# Reshaping a minibinder against an NTF2 family protein

The starting design is a helical minibinder of 86 residues that lays its first helix across a nuclear transport factor 2 (NTF2) family protein from Actinomycetes. All structures and binding effects here are computed estimates, still in need of experimental confirmation.

Target sequence: MTGTPSTREIVETFTAARGRNDADSISALLAENVEWHPPYAVRPRPFVGRDRVVKALTGGTTGPILDVDSIKREILETVVDGDTGVVRQLMTATLHSGGEYRNEYCWVYHCADGQIVRLFEYGDSLATARAGFVPLRPGE

Starting binder sequence: SKEVKTGMRIIAFWFLLRYDGNAEELKEVVELVEDYIESLPNPAVREYLLNLLEELVEEIKDITDPDDAFDAIKEFSKKKLEEAEQ

Modelled complex:
């Protein structure tokens, strides 16, 4: 039996650490050269590197829009195939602009050597656009 | 006002997501933010946010390190939101 955690253990532990906004636990599960891929309309290239990704994921990017301390994350479903884990996650938060943000995200994780090497963010693009997470051009 | 603070927060978000210290990225995000500001109904809010955008650009345009740019944008946003609160 290897000492390496399973893909399910990695992605569910990571999701729980994000729910606590626990930067140390998040960092421990990310590869040194990890890539976070937000939706293309939000950012057309990944954040690269453990320290950049931890900073961005712990409220560094969403803090202007969301009250970071209000964020709750609940695992809805986990599907694993080899080194790939998919977590359906309900996220709720309070918007700084007022009101509540709700999105059922689908996160795709690729793991290696007990760590996440790539993570892809998918979600309800209408919810993200209405919250101001998607830069929009008039008339386009 | 609430509209101004919302605009400040959205501008900060878009810069944090789109600008890594590259001049092409700066041009792109400024255009997107200008389009957003032009969509706002209140002319006084538009004028205020355009001035804020100019200040932000002057603050960060020469920062080429992505982490330094990220930190500068965060600090700029924090400072301006605090000023808006009094």
């Amino acid at each position: 039996m290897t000492g390496t955690p399973s893909t399910r253990e990695i992605v569910e532990t990571f999701t729980a650490a994000r729910g606590r906004n626990d930067a140390d636990s998040i960092s421990a599960l990310l590869a040194e050269n990890v890539e976070w891929h937000p939706p293309y309309a939000v950012r057309p290239r990944p954040f690269v590197g453990r320290d950049r990704v931890v900073k961005a994921l712990t409220g560094g990017t969403t803090g202007p829009i969301l009250d970071v301390d209000s964020i709750k994350r609940e695992i809805l479903e986990t599907v694993v195939d080899g080194d790939t884990g998919v977590v359906r996650q309900l996220m709720t938060a309070t918007l700084h602009s007022g009101g509540e943000y709700r999105n059922e995200y689908c996160w795709v994780y690729h793991c290696a050597d007990g760590q996440i090497v790539r993570l892809f963010e998918y979600g309800d693009s209408l919810a993200t656009a209405r919250a101001g997470f998607v830069p929009l051009r008039p008339g386009e | 006002s609430k509209e101004v603070k919302t605009g400040m927060r959205i501008i900060a978000f878009w810069f944090l997501l789109r600008y890594d210290g590259n001049a092409e990225e700066l041009k792109e995000v400024v255009e997107l933010v200008e389009d957003y500001i032009e969509s706002l109904p209140n002319p006084a809010v538009r004028e205020y946010l355009l001035n804020l955008l100019e200040e932000l650009v002057e603050e960060i345009k020469d920062i080429t390190d992505p982490d330094d740019a990220f930190d500068a944008i965060k600090e700029f946003s924090k400072k301006k939101l605090e000023e808006a609160e009094q």

Along binder helix 1, Arg9, Ala12, Phe13 and Leu16 gather around target Pro64, Trp14 rests on target Val134 and Pro135, and Leu17 and Arg18 meet the target loop around Val42. Just past the helix, binder Asp20 faces a cluster of target arginines. Helix 2 reaches target Arg45 and Arg137, while helix 4 lies against target Arg52, Lys55, Gly60 and Thr61.

Each round makes substitutions in the binder and compares the result with the template, the best design so far.

## Round 1: p.Leu32Tyr and p.Pro66Lys

Leu32, in helix 2, packs against target Pro135 and Arg137; Pro66, in helix 4, only grazes target Arg52. Under these substitutions, predicted affinity goes down.

Tyr32 hydrogen-bonds to the Pro135 backbone and still meets Arg137, Lys66 lies against Arg52, and binder Ile10 and Tyr36 reach Pro135. The added contacts do not explain the loss, though a lysine beside an arginine may bring repulsion.

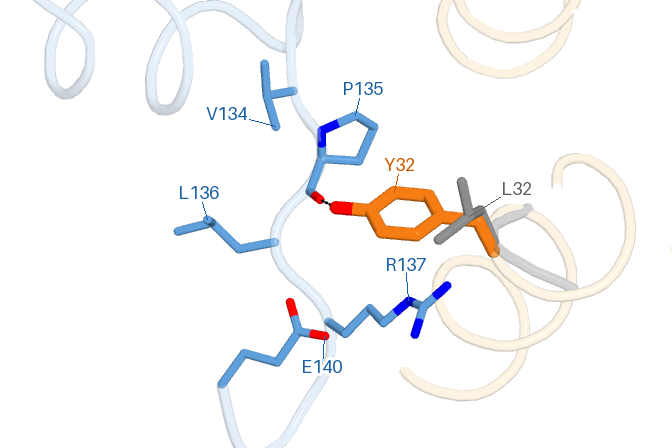
p.Leu32Tyr near target Pro135 and Arg137, with the old side chain gray, the new one orange and target residues blue. Throughout, dashed lines are the polar contacts of just the one model drawn; the text follows the consensus of the predictions, so the two can differ.

## Round 2: p.Asp20Ala

Asp20, in the loop after helix 1, forms salt bridges with target Arg43, Arg45 and Arg52. If alanine is introduced, the predicted verdict is severe impairment.

Ala20 merely brushes Arg52, and neighbouring binder Arg18 loses its packing on Pro44 and its backbone hydrogen bond to Arg45. The carboxylate probably both offsets the clustered positive charge and holds this stretch of binder in place.

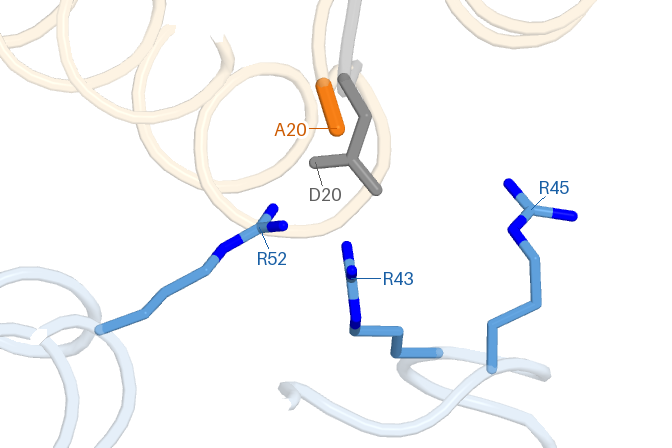
p.Asp20Ala with target Arg43, Arg45 and Arg52.

## Round 3: p.Glu25Ser and p.Phe70Leu

Glu25, in helix 2, packs and pairs its charge with target Arg45. Phe70, in helix 4, covers target Lys55, Gly60 and Thr61. Computed affinity following the two substitutions turns out lower.

Ser25 hardly reaches Arg45, which pairs with binder Glu28 instead. Leu70 makes no lasting contact, and binder Asp71 loses its salt bridge to Lys55. Both smaller side chains give up packing, so either could be responsible.

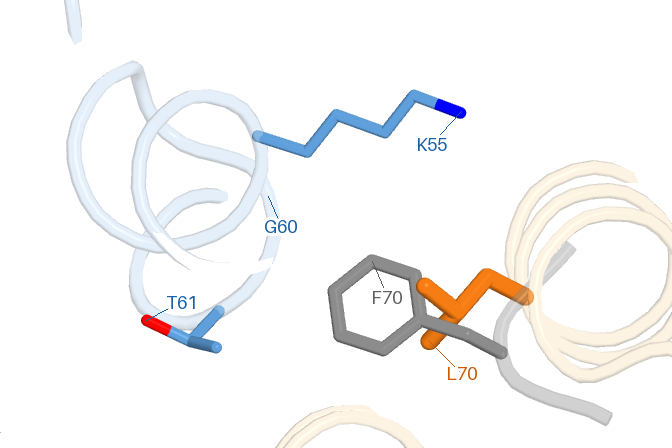
p.Phe70Leu with target Lys55, Gly60 and Thr61.

## Round 4: p.Arg9Ser and p.Asp20Tyr

Arg9, in helix 1, lies against target Pro64 and His96, while Asp20 engages the arginine cluster. When this pair is modelled, the complex is strongly destabilized.

No reliable binding pose emerges, so there are no new contacts to read. Losing the charge at position 20 is a plausible cause, but this round cannot separate the substitutions.

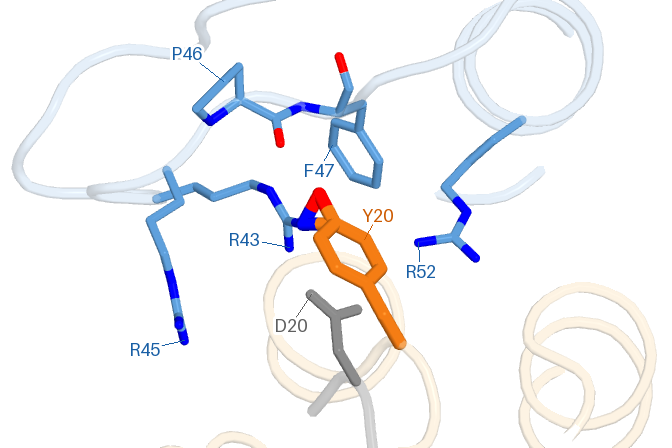
p.Asp20Tyr with target Arg43, Arg45, Phe47 and Arg52.

## Round 5: p.Asp20Asn

Here the aspartate bridging target Arg43, Arg45 and Arg52 becomes its neutral amide. For this variant, predicted affinity declines sharply.

Asn20 only skims Arg43 and Arg52, and binder Arg18 again loses its backbone bond to Arg45. Since asparagine is nearly the same size as aspartate, the missing charge is the likely reason.

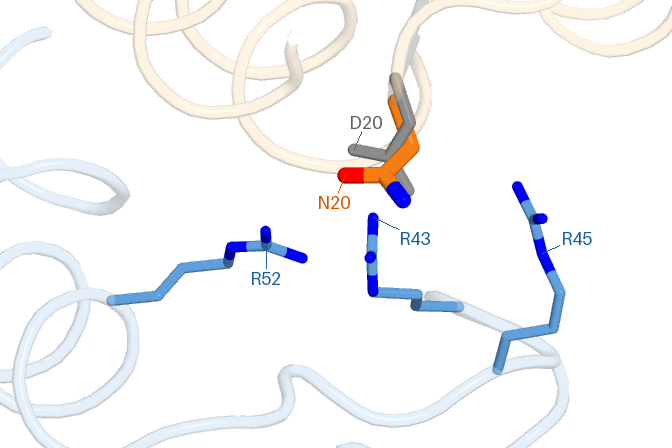
p.Asp20Asn beside target Arg43, Arg45 and Arg52.

## Round 6: p.Arg18Lys

Arg18, in helix 1, hydrogen-bonds to the backbone of target Ala41 and Val42, packs on Pro44, and bonds to Arg45 through its own backbone. In the model, lysine appears to impair binding.

Lys18 keeps the bonds to Val42 and Arg45 but loses Ala41 and Pro44. The charge is unchanged, which suggests that the broad guanidinium group spans this loop as a single amine cannot.

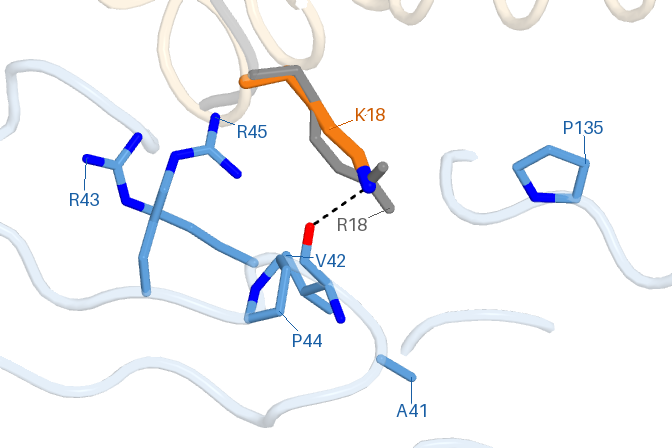
p.Arg18Lys against the target loop from Ala41 to Arg45.

## Round 7: p.Asp20Glu

The acid facing target Arg43, Arg45 and Arg52 grows by a methylene. Under p.Asp20Glu, predicted affinity goes down, though less steeply than with alanine or asparagine.

Glu20 bridges Arg43 and Arg52 and packs on Phe47 and Arg52, but misses Arg45. That arginine also trades binder Glu25 for Glu28, while target Thr61 trades binder Leu17 for Leu16. Keeping the charge seems to limit the damage, with aspartate's length fitting better.

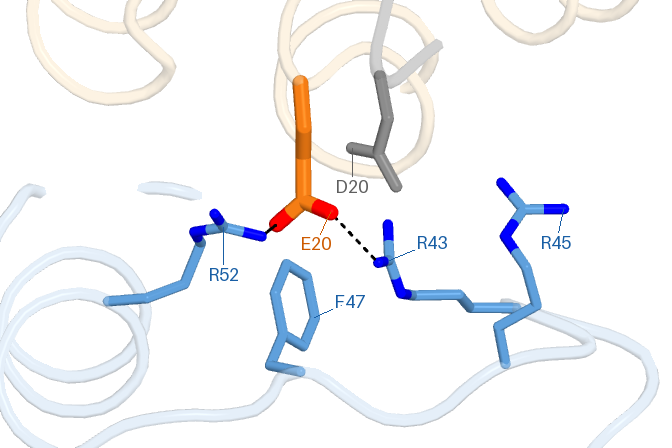
p.Asp20Glu with target Arg43, Arg45, Phe47 and Arg52.

## Round 8: p.Leu16Thr and p.Phe70Asn

Leu16, in helix 1, rests on target Pro64, and Phe70 on target Lys55, Gly60 and Thr61. If both substitutions are introduced, the computed verdict is impairment.

Thr16 and Asn70 make only glancing contacts around Gly60, and binder Arg9 slips off Pro64. Binder Ile10 gains target Gly132, and Trp14 gains Val42 and Phe133, evidently without compensating. Smaller, more polar residues probably cover this patch poorly, though their separate costs are unknown.

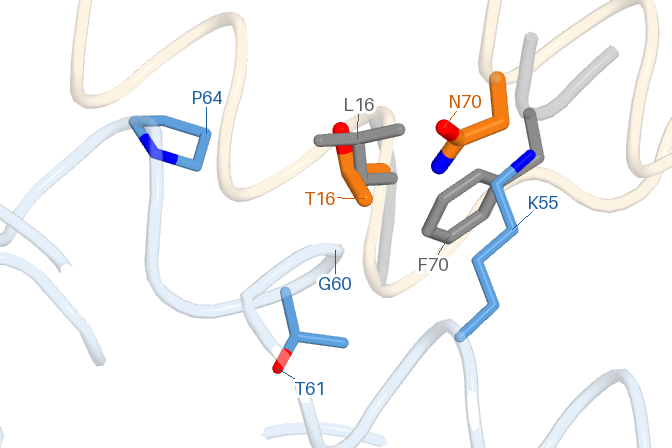
p.Leu16Thr and p.Phe70Asn with target Lys55, Gly60, Thr61 and Pro64.

## Round 9: p.Tyr19His and p.Glu25Gln

Tyr19, in the loop after helix 1, is at the fringe of target Arg45, with which Glu25 packs and forms a salt bridge. Predicted affinity following these substitutions turns out higher, and the variant becomes the template.

His19 remains peripheral, and Gln25 keeps the packing without the salt bridge. That bridge is apparently dispensable here, but the contacts do not explain the gain, and neither substitution can be credited alone.

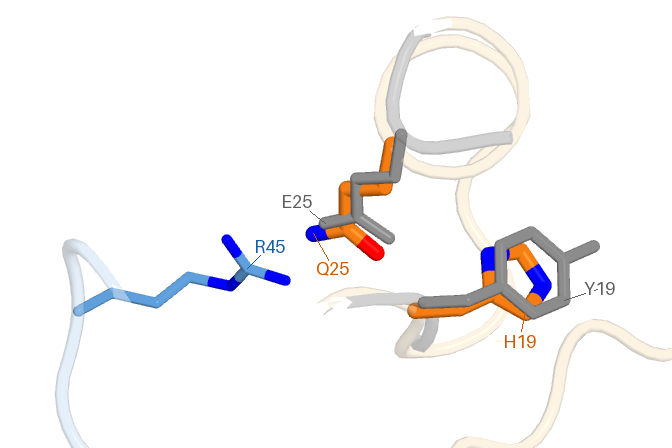
p.Tyr19His and p.Glu25Gln around target Arg45.

## Round 10: p.Arg9Met and p.Leu16Lys

In the new template, Arg9 hydrogen-bonds to the backbone of target Pro64 as well as packing on Pro64 and His96. Leu16 still rests on Pro64. When the pair is modelled, the complex is greatly destabilized.

Met9 preserves the packing but not the hydrogen bond. Lys16 bonds to the Gly60 backbone and lies against Gly60 and Pro64. The lost bond could be costly, as could extra positive charge near an already basic surface.

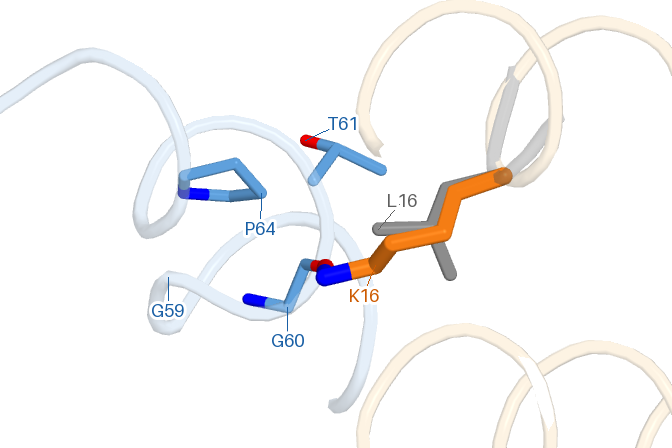
p.Leu16Lys with target Gly59, Gly60, Thr61 and Pro64.

## Round 11: p.Asp20Lys

This substitution reverses the charge that pairs with target Arg43, Arg45 and Arg52. For the lysine variant, computed affinity declines steeply.

The binder finds no dependable placement, as one might expect from putting a cation among arginines.

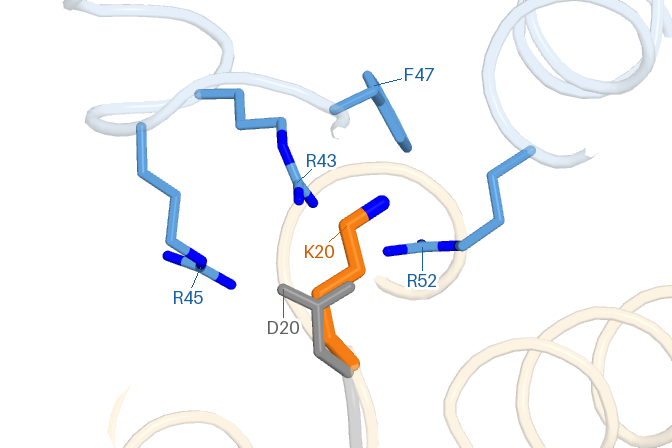
p.Asp20Lys, laid onto the earlier design's pose, with target Arg43, Arg45, Phe47 and Arg52.

## Round 12: p.Asp20Tyr

Tyrosine again replaces the aspartate in the arginine cluster, this time with Arg9 intact. In the model, it appears to impair binding severely.

The pose is once more uncertain. Tyrosine alone is enough to do this in the present template, presumably because a bulky, neutral ring cannot stand in for a compact anion.

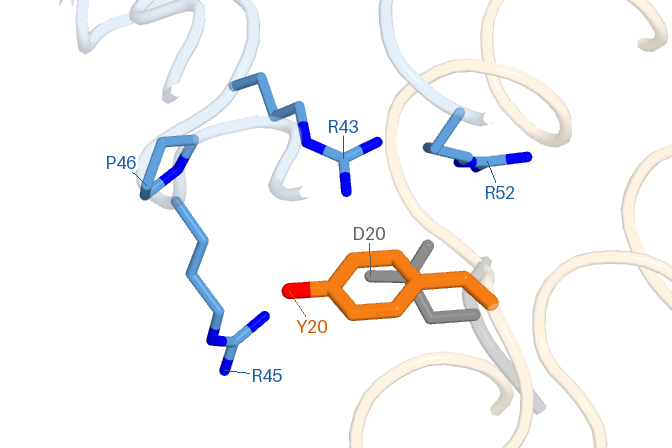
p.Asp20Tyr with target Arg43, Arg45, Pro46 and Arg52.

## Round 13: p.Leu16Phe and p.Arg18Met

Leu16 sits on target Pro64, and Arg18 bonds to the backbone of target Ala41 and Val42. Under these substitutions, predicted affinity falls a long way.

The complex has no well-defined arrangement. Methionine cannot donate arginine's side-chain hydrogen bonds, and phenylalanine may crowd Pro64, but both explanations are conjecture.

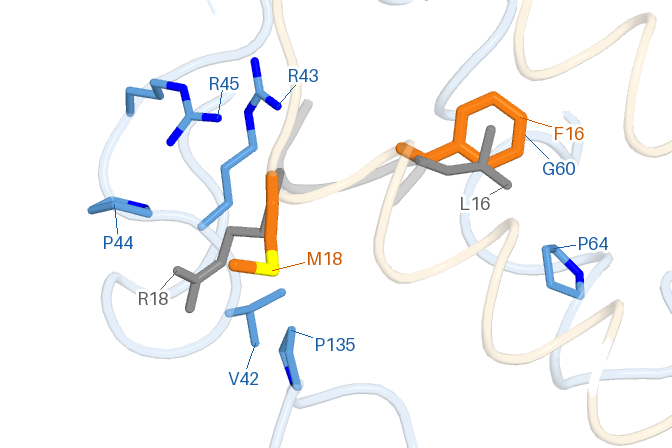
p.Leu16Phe and p.Arg18Met with target Val42 to Arg45, Gly60 and Pro64.

## Round 14: p.Leu16Met and p.Asp20Gly

Leu16 contacts target Pro64, and Asp20 the arginine cluster. If methionine and glycine are introduced, the predicted verdict is major impairment.

Met16 stays on Pro64, but Gly20 scarcely meets Arg45. Binder Arg9 and Arg18 lose their bonds to the Pro64 and Val42 backbones, respectively, and Ala12 leaves Pro64, despite new contacts from binder Phe13, His19 and Phe70. Given the other results at position 20, glycine is the likelier cause.

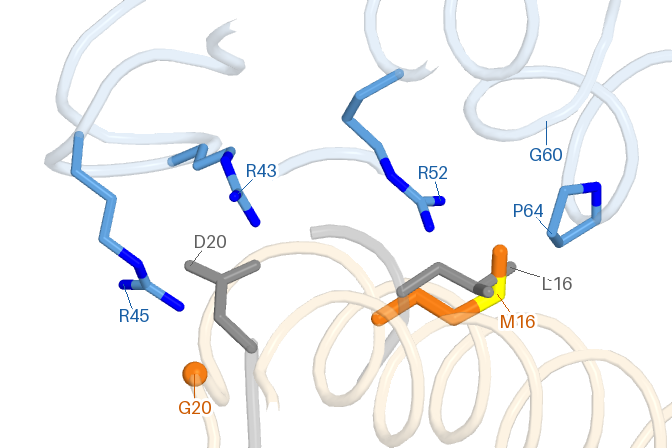
p.Leu16Met and p.Asp20Gly with target Arg43, Arg45, Arg52, Gly60 and Pro64.

## Round 15: p.Arg18Phe

An aromatic ring replaces the arginine that reaches target Ala41, Val42 and Pro44. Computed affinity following p.Arg18Phe turns out much lower.

Phe18 retains only the bond from its backbone to Arg45; elsewhere, binder Pro66 settles against Arg52. Together with the milder loss for lysine, this suggests that the target loop needs a hydrogen-bond donor here.

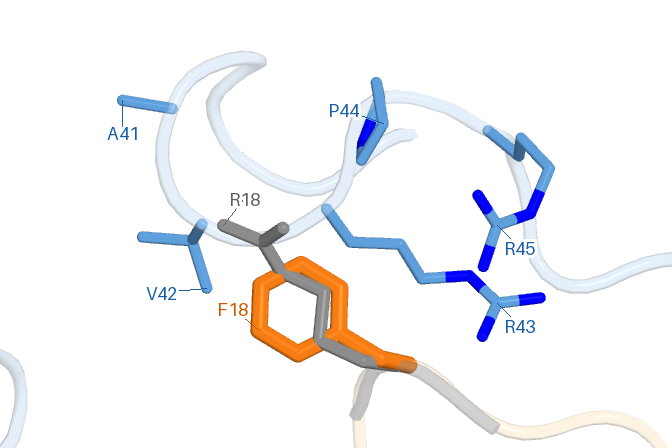
p.Arg18Phe against target Ala41 to Arg45.

## Round 16: p.Arg9Lys

Arg9 packs on target Pro64 and His96 and bonds to the Pro64 backbone. When lysine is modelled in its place, the complex is markedly destabilized.

Lys9 keeps the charge and the packing but, like methionine, loses the hydrogen bond. With no other substitution present, that bond is the best candidate for what matters.

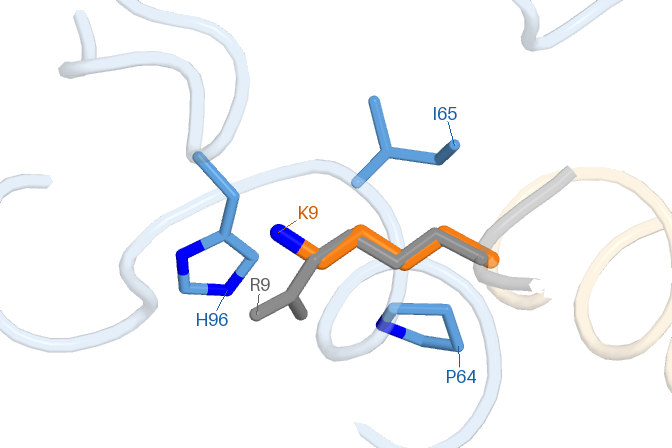
p.Arg9Lys with target Pro64, Ile65 and His96.

## Round 17: p.Arg9Ser and p.Asp67Asn

Arg9 again starts on target Pro64 and His96, while Asp67, in helix 4, only skirts target Arg52 and Lys55 in this template. For this variant, predicted affinity declines, though less than with p.Arg9Lys.

Ser9 loses His96 but keeps both the packing and the backbone bond at Pro64. Asn67 stays marginal, and binder Leu16 gains Thr61. The retained bond may explain the milder loss, although the second substitution clouds the comparison.

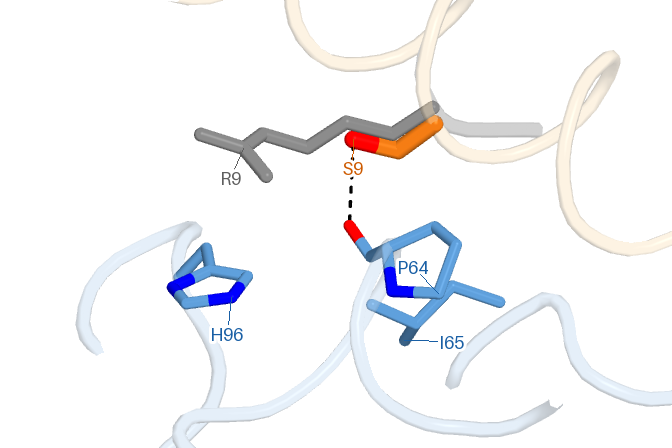
p.Arg9Ser with target Pro64, Ile65 and His96.

## Round 18: p.Leu17Met

Leu17, in helix 1, nestles among target Val42, Arg43, Phe47 and Thr61, with its backbone hydrogen-bonded to Arg43. In the model, methionine appears to improve binding, and the variant becomes the template.

Met17 keeps all these contacts and also reaches target Pro38. Its longer, flexible, unbranched side chain probably fills this largely nonpolar pocket more completely.

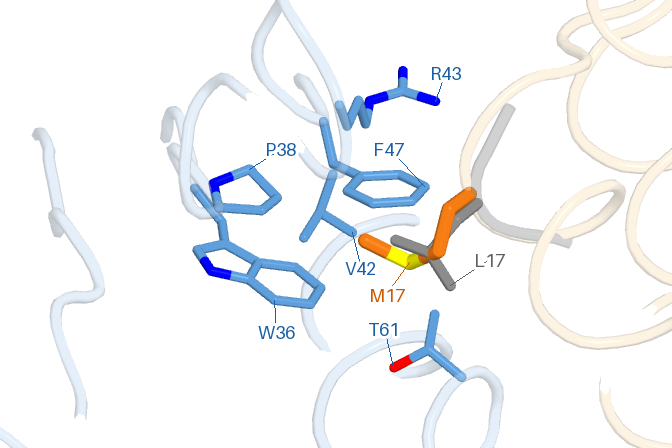
p.Leu17Met with target Trp36, Pro38, Val42, Arg43, Phe47 and Thr61.

## What the target wants

The best design carries p.Leu17Met, p.Tyr19His and p.Glu25Gln. It is predicted to bind far better than the starting design, with a confidently modelled interface.

Final binder sequence: SKEVKTGMRIIAFWFLMRHDGNAEQLKEVVELVEDYIESLPNPAVREYLLNLLEELVEEIKDITDPDDAFDAIKEFSKKKLEEAEQ

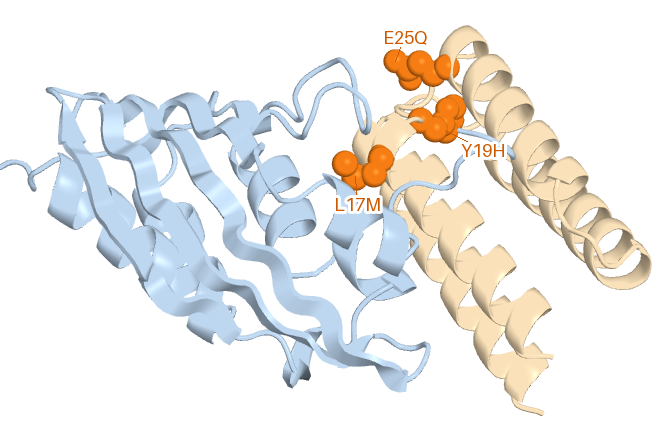
The final complex, with the target pale blue, the binder pale orange and side chains that differ from the start as orange spheres.

The predictions favor an interface carried by binder helix 1 and the loop after it. Position 20 wants a short acid for target Arg43, Arg45 and Arg52: aspartate does best, and glutamate is a poorer substitute. Positions 9 and 18 favor arginine, probably for its hydrogen bonds to the target backbone at Pro64 and at Ala41 and Val42. Position 17 favors methionine, reaching toward target Pro38.

Around these, the models support keeping Leu16 on target Pro64 and Phe70 over target Lys55, Gly60 and Thr61, although both were changed only in pairs. His19 and Gln25 are likewise favored only as a pair. Binder Phe13 and Trp14 supply nonpolar packing, and Asp35, Asp67 and Asp71 pair with target Arg137 or Lys55, but their individual value is untested.

Above all, the predictions advise against a neutral or positive residue at position 20, against treating lysine as equivalent to arginine at 9 or 18, and against replacing those hydrogen-bond donors with hydrophobic side chains.